# Designing a nanobody against YkuJ

The site studied here on YkuJ, a protein from Lactobacillales, mixes acidic side chains with hydrophobic ones across a strand, a loop and a helix. Covering hydrophobic surface generally favors binding, while taking water away from charged groups is costly, and a binder has to balance the two.

Target sequence: MTTSQLVGIIRRLEAMLEDTESEVQVRRFEKEGNERCVITYDAKPETFELLETSTQQVYQFDDVDLVAMEIFELLQD

Starting nanobody: QLQLVESGGGLVQAGGSMRLSCAASRNIINYFMGWHRQAPGKQRELVAKIDDDGTMYADSVKGRFTISRDNTKNTVYLQMNSLKVEDTAVYYCAATSIDDLETYWGQGTQVTVSS

The two are predicted to dock like this:
């Protein structure tokens, strides 16, 4: 059962949504000291951007569940 | 076990349009549905995903591609407009179960964009 890991990711992302003081927020996700992705949240226009560190590919999301799932997948080996 | 069958690929000139379809063997409501692609000699990359209230796109296709789904037909679509030669790849449908987080893959459909 892996839902607790995904719930943890969602809680961290929701904390970004609740911070009304910052226009742009950045959070790094690591596995065993290796950065796997970098999440940028822009409150205007309310989007997440994910940079996949290994490929340098960039993705944009308008849904917290989708970005959480991508983070979860990038943290697996 | 969920089965996915892609269709709609083929040859198209640059600047053209094409629509891919992915038919699922069962209801897709509890899956994150998506499209990936793999060009020769490159790693498979995520193109777009959709769930019940949102979408995701790679920057390289944002504004040109649109993912959509029809839950009554258990089908996901990828509308591809303003196609470029670099969009040439095998396109794979993928579904990730919300319940167990397993990902199921289709067999792929070839998209070739000629200049």
């Amino acid at each position: 059962m892996t839902t607790s890991q995904l719930v943890g990711i969602i809680r961290r992302l929701e904390a970004m949504l609740e911070d009304t003081e910052s226009e742009v927020q950045v959070r790094r996700f690591e596995k065993e000291g290796n950065e796997r992705c970098v999440i940028t949240y822009d409150a205007k226009p309310e989007t997440f951007e994910l940079l996949e560190t290994s490929t340098q590919q960039v993705y944009q999301f308008d849904d917290v569940d989708l970005v959480a799932m991508e983070i979860f997948e990038l943290l697996q080996d | 076990q969920l089965q996915l069958v892609e269709s709609g690929g083929g040859l198209v000139q640059a600047g053209g349009s094409m629509r891919l379809s992915c038919a699922a063997s069962r209801n897709i409501i509890n899956y994150f549905m998506g499209w990936h692609r793999q060009a020769p000699g490159k790693q498979r990359e995520l193109v777009a995903k959709i769930d019940d209230d949102g979408t995701m796109y790679a920057d390289s296709v944002k504004g040109r591609f649109t993912i959509s789904r029809d839950n009554t037909k258990n089908t996901v679509y990828l509308q591809m407009n303003s196609l470029k030669v670099e969009d040439t790849a095998v396109y794979y449908c993928a579904a990730t179960s919300i319940d167990d987080l397993e990902t199921y893959w289709g067999q792929g459909t070839q998209v070739t964009v000629s200049s």

All structures and changes in binding described here come from computation, not from measurement. Residues are numbered sequentially along each chain, not by an antibody scheme. Each trial is compared with the reference, the best design so far. The first reference is the starting nanobody, which has no reliable placement on the target.

## Trial 1: M56T

Problem: Binder Met56, in CDR2, has no contacts that can be assigned yet. What does a smaller, polar threonine do here?

Solution: Predicted affinity decreases, and Met56 stays. The placement remains uncertain, so contacts offer no explanation.

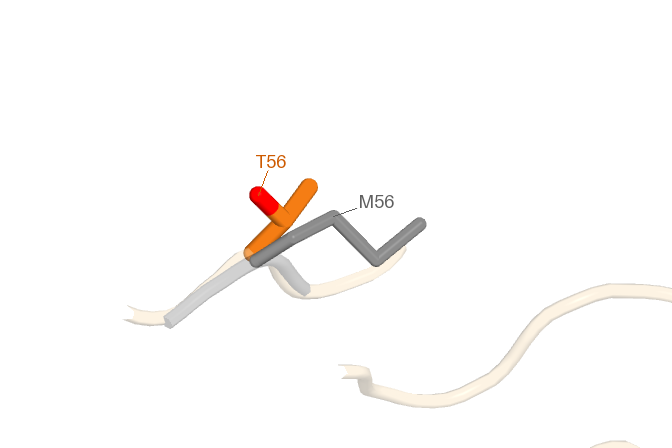
M56T, with the old binder laid onto the new pose, the old side chain gray and the new one orange; target residues, blue in close-ups, are too distant to draw. Only one of the repeated predictions is pictured each time, with dashes for its possible hydrogen bonds; some don't hold up in repeat predictions, and the text doesn't count them.

## Trial 2: Y57R

Problem: Binder Tyr57, also in CDR2, likewise has no defined partner. How does arginine compare?

Solution: The substitution is predicted to be advantageous and enters the reference. The nanobody now has a defined pose, with a hydrogen bond between the backbones of its Arg57 and target Gln60. Positive charge plausibly suits this acidic surface.

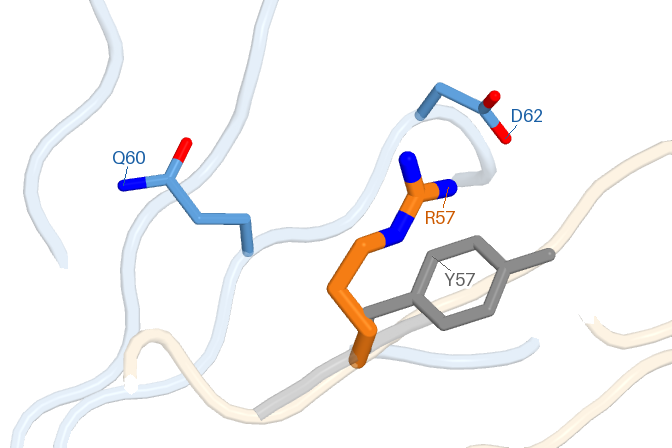
Y57R with target Gln60 and Asp62.

## Trial 3: G54H

Problem: The backbone of binder Gly54, in CDR2, hydrogen-bonds to target Asp63. What happens with histidine in its place?

Solution: Predicted affinity decreases sharply, and glycine is kept. The pose becomes uncertain, perhaps because this version of the loop cannot easily fit a side chain here.

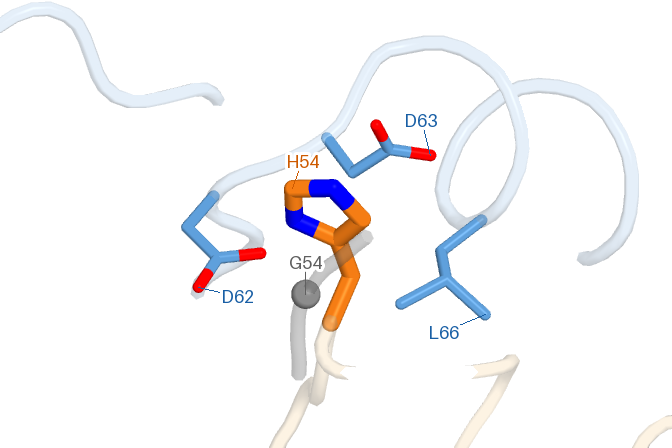
G54H with target Asp62, Asp63 and Leu66.

## Trial 4: D51H and T55R

Problem: In CDR2, binder Asp51 touches target Leu66 and lies near target Asp63 and Asp65. Binder Thr55 hydrogen-bonds through its backbone to target Asp62. What follows when they become histidine and arginine?

Solution: Predicted affinity increases greatly, and both substitutions are carried forward. His51 still touches target Leu66, and Arg55 keeps the backbone bonds. Binder Asp53 no longer sits close to target Asp65, and binder Gly54 loses its hydrogen bond. Relief of repulsion between acids is a likely reason, though neither substitution can be credited alone.

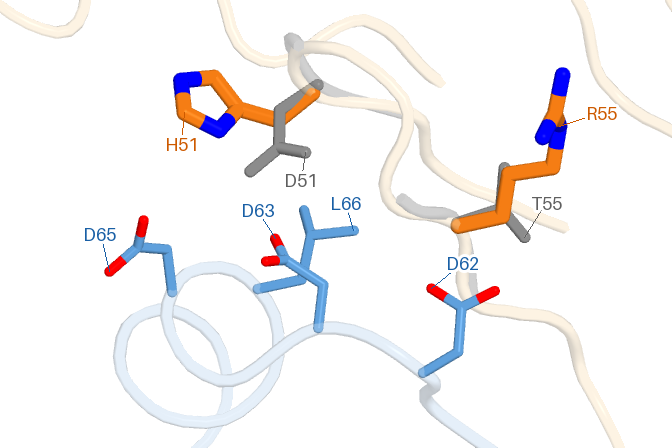
D51H and T55R with target Asp62, Asp63, Asp65 and Leu66.

## Trial 5: G54H

Problem: Binder Gly54 now only grazes target Asp62, Asp63 and Leu66. How does histidine fare in this setting?

Solution: It is predicted to be very damaging and is dropped. His54 hydrogen-bonds to target Asp62 and rests against Asp63, but binder His51 leaves target Leu66. The new contacts may come at the price of distorting the loop.

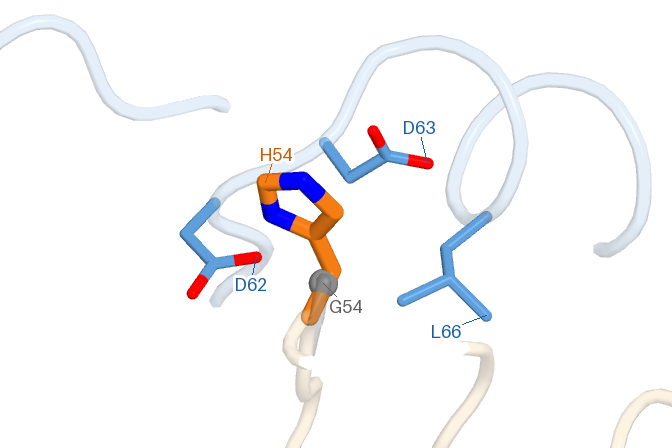
G54H with target Asp62, Asp63 and Leu66.

## Trial 6: K49N

Problem: Binder Lys49, in CDR2, forms salt bridges with Glu70 and Glu73 on the target helix. What does a shorter, neutral asparagine do?

Solution: Predicted affinity decreases steeply, so lysine stays. Asn49 merely brushes target Leu66 and Met69. Contacts from binder Asp59 to target Gln60 and from binder Leu101 to target Met69 also disappear. Losing the salt bridges is the likeliest cause.

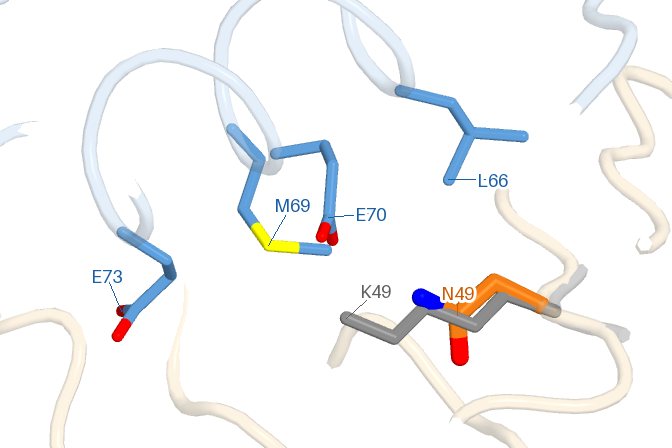
K49N with target Leu66, Met69, Glu70 and Glu73.

## Trial 7: G54R

Problem: Binder Gly54 lightly touches target Asp62, Asp63 and Leu66. What is the effect of arginine?

Solution: The substitution is predicted to be severely damaging and is not kept. Arg54 lies against target Asp63 and forms a salt bridge with it, but that pairing apparently cannot repay the loss of glycine in this loop.

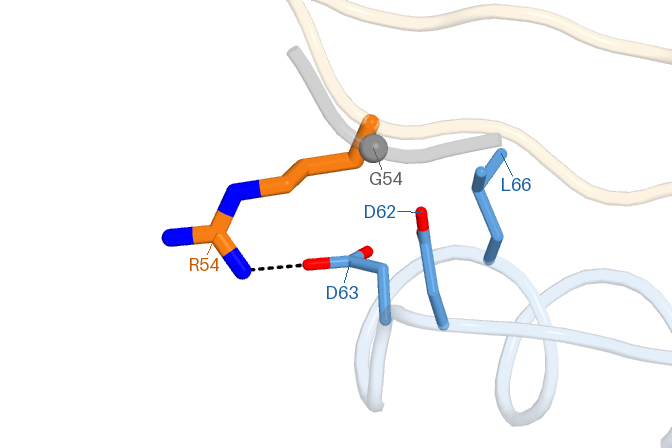
G54R with target Asp62, Asp63 and Leu66.

## Trial 8: G54A

Problem: Alanine adds only a methyl group where binder Gly54 skims the same target residues. How does the design respond?

Solution: There is a large decrease in predicted affinity, and the reference stands. Ala54 contacts target Asp63 and Leu66, while binder His51 loses target Leu66 and binder Asp59 loses target Gln60. Such a cost for one methyl suggests a tight fit or a backbone shape that favors glycine in this reference.

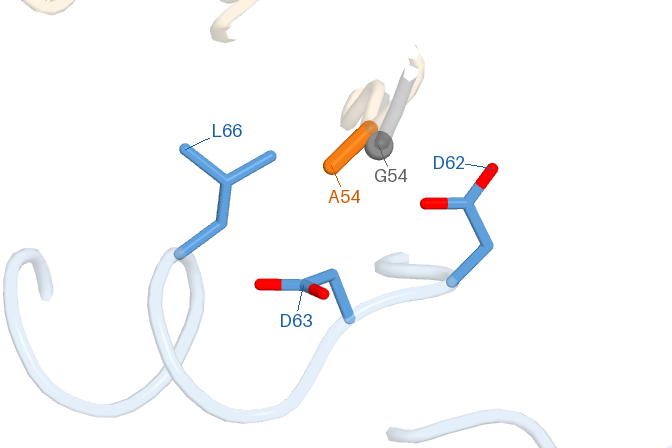
G54A with target Asp62, Asp63 and Leu66.

## Trial 9: F32Y and G54H

Problem: Binder Phe32, in CDR1, rests on target Leu66 and Met69, while binder Gly54 grazes the target's acidic loop. What do tyrosine and histidine do together?

Solution: The pair is predicted to be highly damaging and is discarded. Tyr32 keeps both helix contacts, and His54 behaves as in trial 5. Binder His51 and Asp59 lose their packing. G54H alone is costly in this reference, so the tyrosine's effect is unclear.

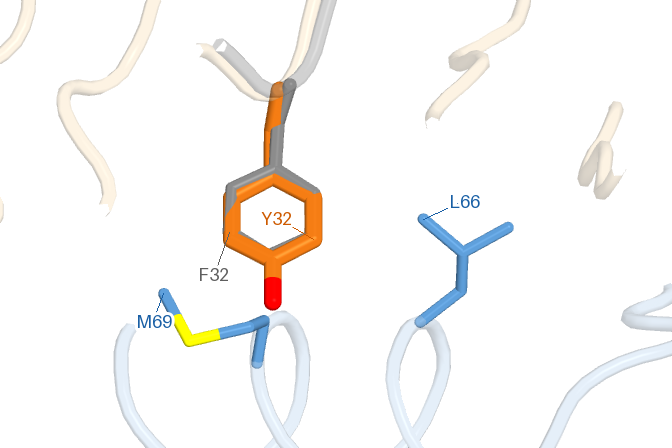
F32Y with target Leu66 and Met69.

## Trial 10: G54V

Problem: Binder Gly54 makes only faint contact with target Asp62, Asp63 and Leu66. What does hydrophobic valine bring?

Solution: Predicted affinity decreases greatly, and valine is rejected. No reliable pose remains. Branching next to the backbone may restrict the shapes this loop can take.

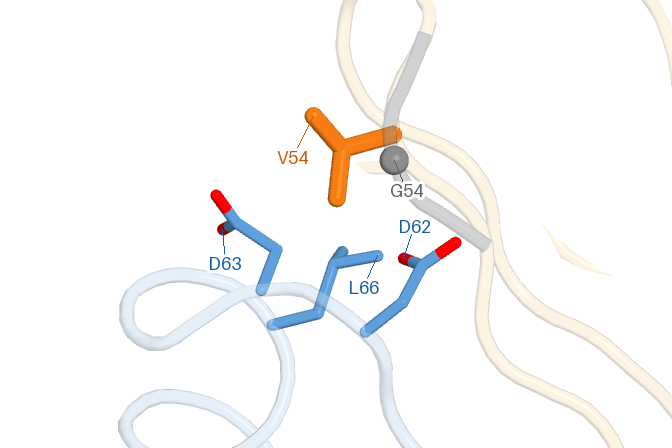
G54V with target Asp62, Asp63 and Leu66.

## Trial 11: G54L

Problem: Leucine branches farther from the backbone. What happens when it replaces binder Gly54 beside the same target residues?

Solution: It too is predicted to be very damaging, and glycine remains. The placement is again uncertain. With such varied side chains faring badly, the obstacle in this reference is probably geometric.

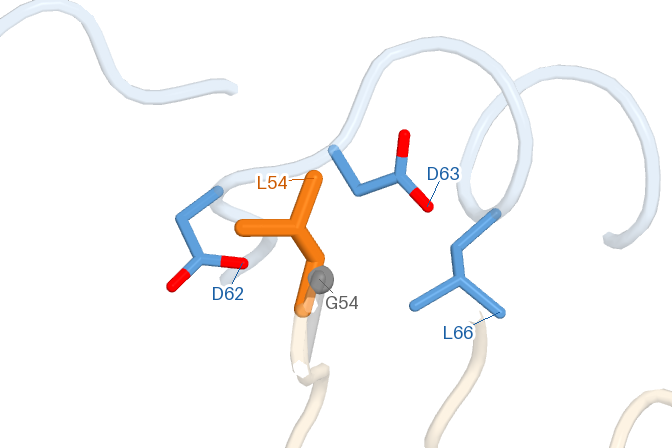
G54L with target Asp62, Asp63 and Leu66.

## Trial 12: R57Y

Problem: Binder Arg57 shares a backbone hydrogen bond with target Gln60. What does restoring tyrosine do?

Solution: Predicted affinity decreases, so arginine is retained. Tyr57 keeps the bond, but binder Asp59 comes away from target Gln60. The side chain therefore seems to matter, possibly through its charge.

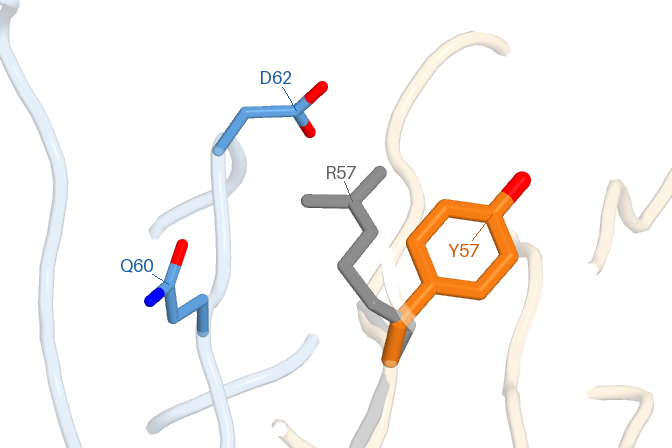
R57Y with target Gln60 and Asp62.

## Trial 13: F32Y and M56T

Problem: Binder Phe32 covers target Leu66 and Met69, and binder Met56 lies against target Tyr59 and Phe61. How do tyrosine and threonine compare?

Solution: Together they are predicted to be severely damaging, and neither is kept. The pose is no longer dependable. Adding hydroxyl groups at two hydrophobic contacts may be too costly in this setting, but the effects cannot be separated.

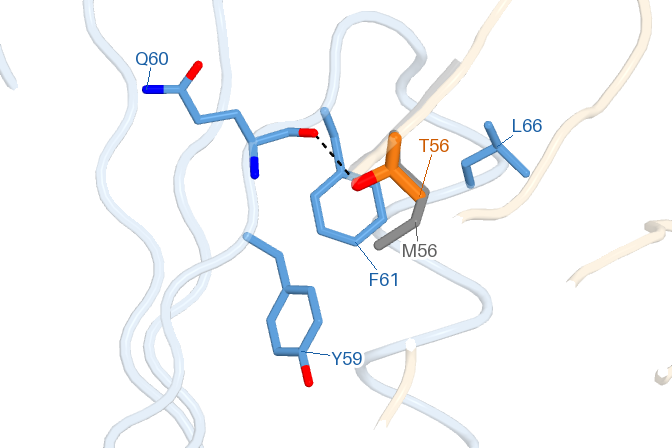
M56T with target Tyr59, Gln60, Phe61 and Leu66.

## Trial 14: F32W and I50F

Problem: Binder Phe32 contacts target Leu66 and Met69, while binder Ile50, in CDR2, hardly reaches that leucine. What do the larger tryptophan and phenylalanine do?

Solution: Predicted affinity decreases sharply, leaving the reference unchanged. The nanobody cannot be placed reliably. Crowding at either position is a possible cause.

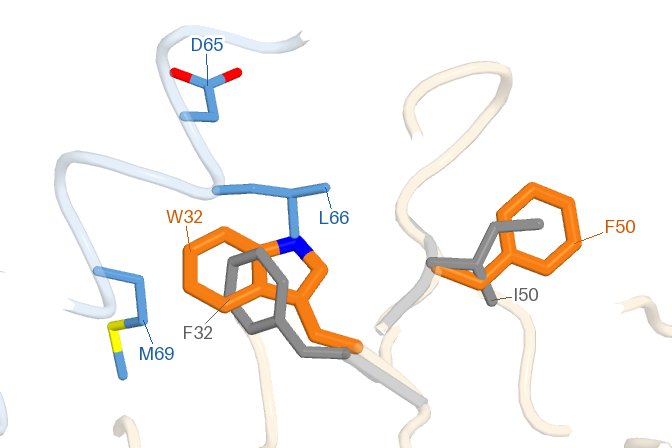
F32W and I50F with target Asp65, Leu66 and Met69.

## Trial 15: F32L and A58S

Problem: Binder Phe32 sits on target Leu66 and Met69, and binder Ala58, in CDR2, touches target Tyr59. What if they become leucine and serine?

Solution: The combination is predicted to be highly damaging and is set aside. Both positions keep their partners, but binder Leu101 loses target Met69. Leucine may fill the space less well, or serine may be too polar beside the ring.

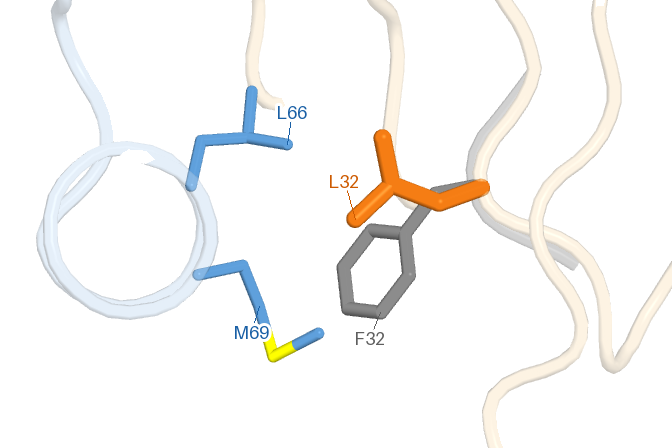
F32L with target Leu66 and Met69.

## Trial 16: H51I and L101M

Problem: Binder His51 touches target Leu66, and binder Leu101, in CDR3, touches target Met69 and Phe72. How do isoleucine and methionine fare?

Solution: Predicted affinity decreases, and the reference holds. Ile51 keeps its contact, but Met101 retains only target Met69, and binder Asp59 loses target Gln60. Losing target Phe72 may contribute, though either substitution could be responsible.

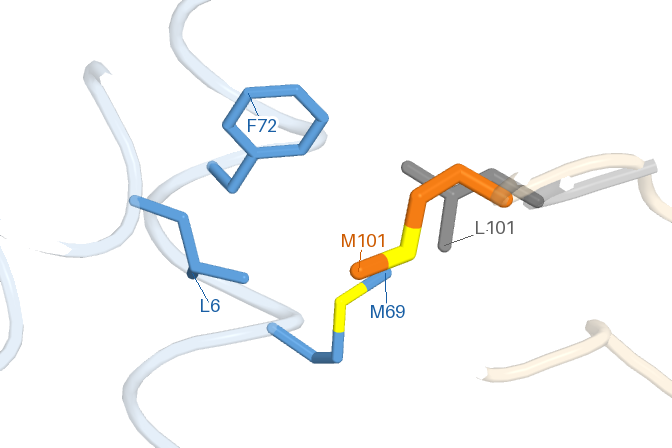
L101M with target Leu6, Met69 and Phe72.

## Trial 17: R55Y

Problem: Binder Arg55 hydrogen-bonds through its backbone to target Asp62. What does tyrosine change?

Solution: A large decrease in predicted affinity keeps arginine in place. Tyr55 preserves the bonds and adds packing against target Asp62, while binder Asp59 loses target Gln60. Positive charge probably suits this acidic loop better than an aromatic ring does.

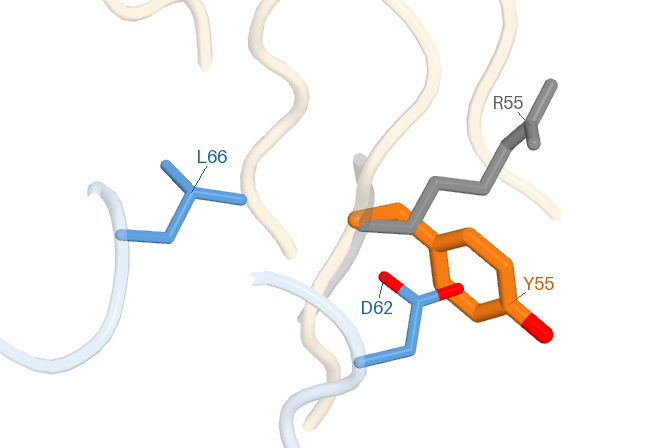
R55Y with target Asp62 and Leu66.

## Trial 18: G54H and M56T

Problem: Binder Gly54 grazes target Asp62, Asp63 and Leu66, and binder Met56 rests on target Tyr59 and Phe61. What do histidine and threonine do together?

Solution: The pair is predicted to be advantageous and joins the reference. His54 hydrogen-bonds to target Asp62 and touches Asp63. Thr56 hydrogen-bonds to the backbone of target Gln60 and contacts Phe61 and Leu66.

The wider interface shifts too. Binder Gln43 gains a hydrogen bond to target Ser54, the backbone of binder Leu46 gains one to target Tyr59, and binder Lys49 reaches target Leu66. Binder His51 loses its packing, and Arg55 its backbone bonds.

Each substitution alone is predicted to be damaging in an earlier reference. One interpretation is that the shorter threonine lets the nanobody settle into a position that accommodates histidine.

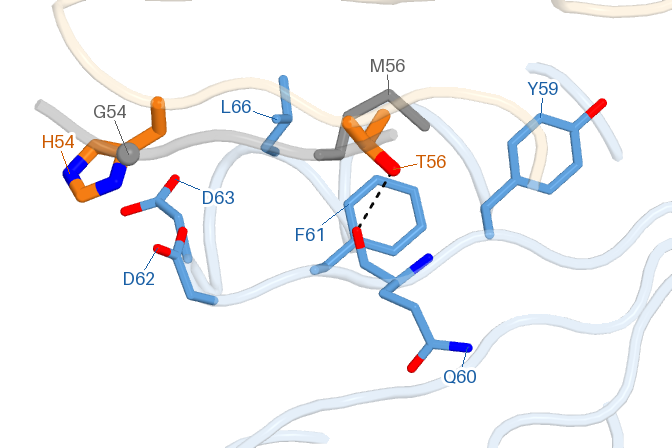
G54H and M56T with target Tyr59, Gln60, Phe61, Asp62, Asp63 and Leu66.

## Trial 19: T56G and A58V

Problem: Binder Thr56 bonds to target Gln60 and touches Phe61 and Leu66, while binder Ala58 meets target Gln57 and Tyr59. What follows with glycine and valine?

Solution: Predicted affinity decreases, and neither is adopted. Gly56 scarcely reaches threonine's partners, while Val58 keeps alanine's. Binder Arg55 regains its backbone bonds, and binder Leu46 meets target Phe61. However, binder Gln43 and Ser60 lose hydrogen bonds to target Ser54 and Gln57 respectively, and binder Lys49 loses packing against target Glu70. Removing threonine's contacts is a plausible cause, although valine may contribute.

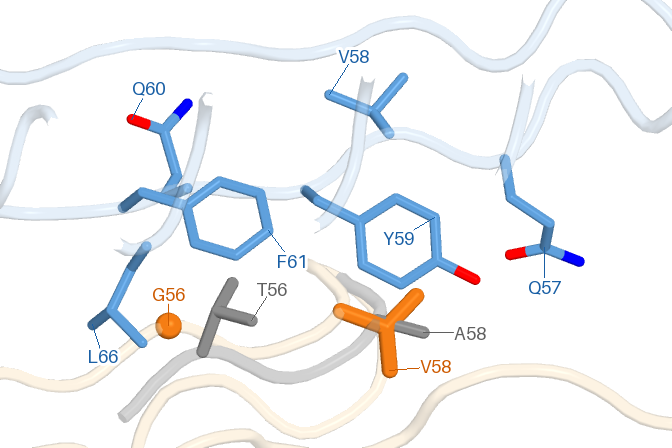
T56G and A58V with target Gln57, Val58, Tyr59, Gln60, Phe61 and Leu66.

## The final design

The best design comes from trial 18 and carries D51H, G54H, T55R, M56T and Y57R. Its predicted affinity is far above that of the start, and its interface is modelled with confidence.

Final sequence: QLQLVESGGGLVQAGGSMRLSCAASRNIINYFMGWHRQAPGKQRELVAKIHDDHRTRADSVKGRFTISRDNTKNTVYLQMNSLKVEDTAVYYCAATSIDDLETYWGQGTQVTVSS

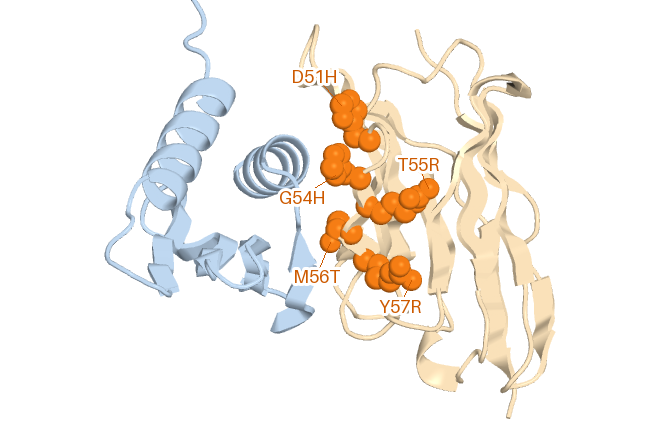
The final complex, with the target pale blue, the binder pale orange and the side chains that differ from the start as orange spheres.

## What YkuJ wants from a binder

Along the target helix, the predictions favor a positive charge beside hydrophobic packing. Binder Lys49 pairs with target Glu70 and Glu73, binder Phe32 covers target Asp65, Leu66 and Met69, and binder Leu101 meets target Phe72. Binder Thr96 touches target Met69 and hydrogen-bonds to Glu73. Phenylalanine is the safest choice at position 32, although its replacements appear only in paired substitutions.

Along the target strand, the modelled interface uses hydrogen bonds from binder framework residues Glu45, Leu46, Asp59 and Ser60, with Gln43 bonding nearby. Binder Ala58 and Thr56 supply compact packing, and the threonine adds a hydrogen bond.

Near the target's acidic loop, the predictions favor a less negative CDR2, with His51, Arg55 and Arg57, although these show no direct contacts in the final model. They disfavor removing the charge of binder Lys49 or exchanging either arginine for tyrosine. At binder position 54, they favor glycine while Met56 is present, and histidine only together with Thr56, so these two positions are best chosen as a pair.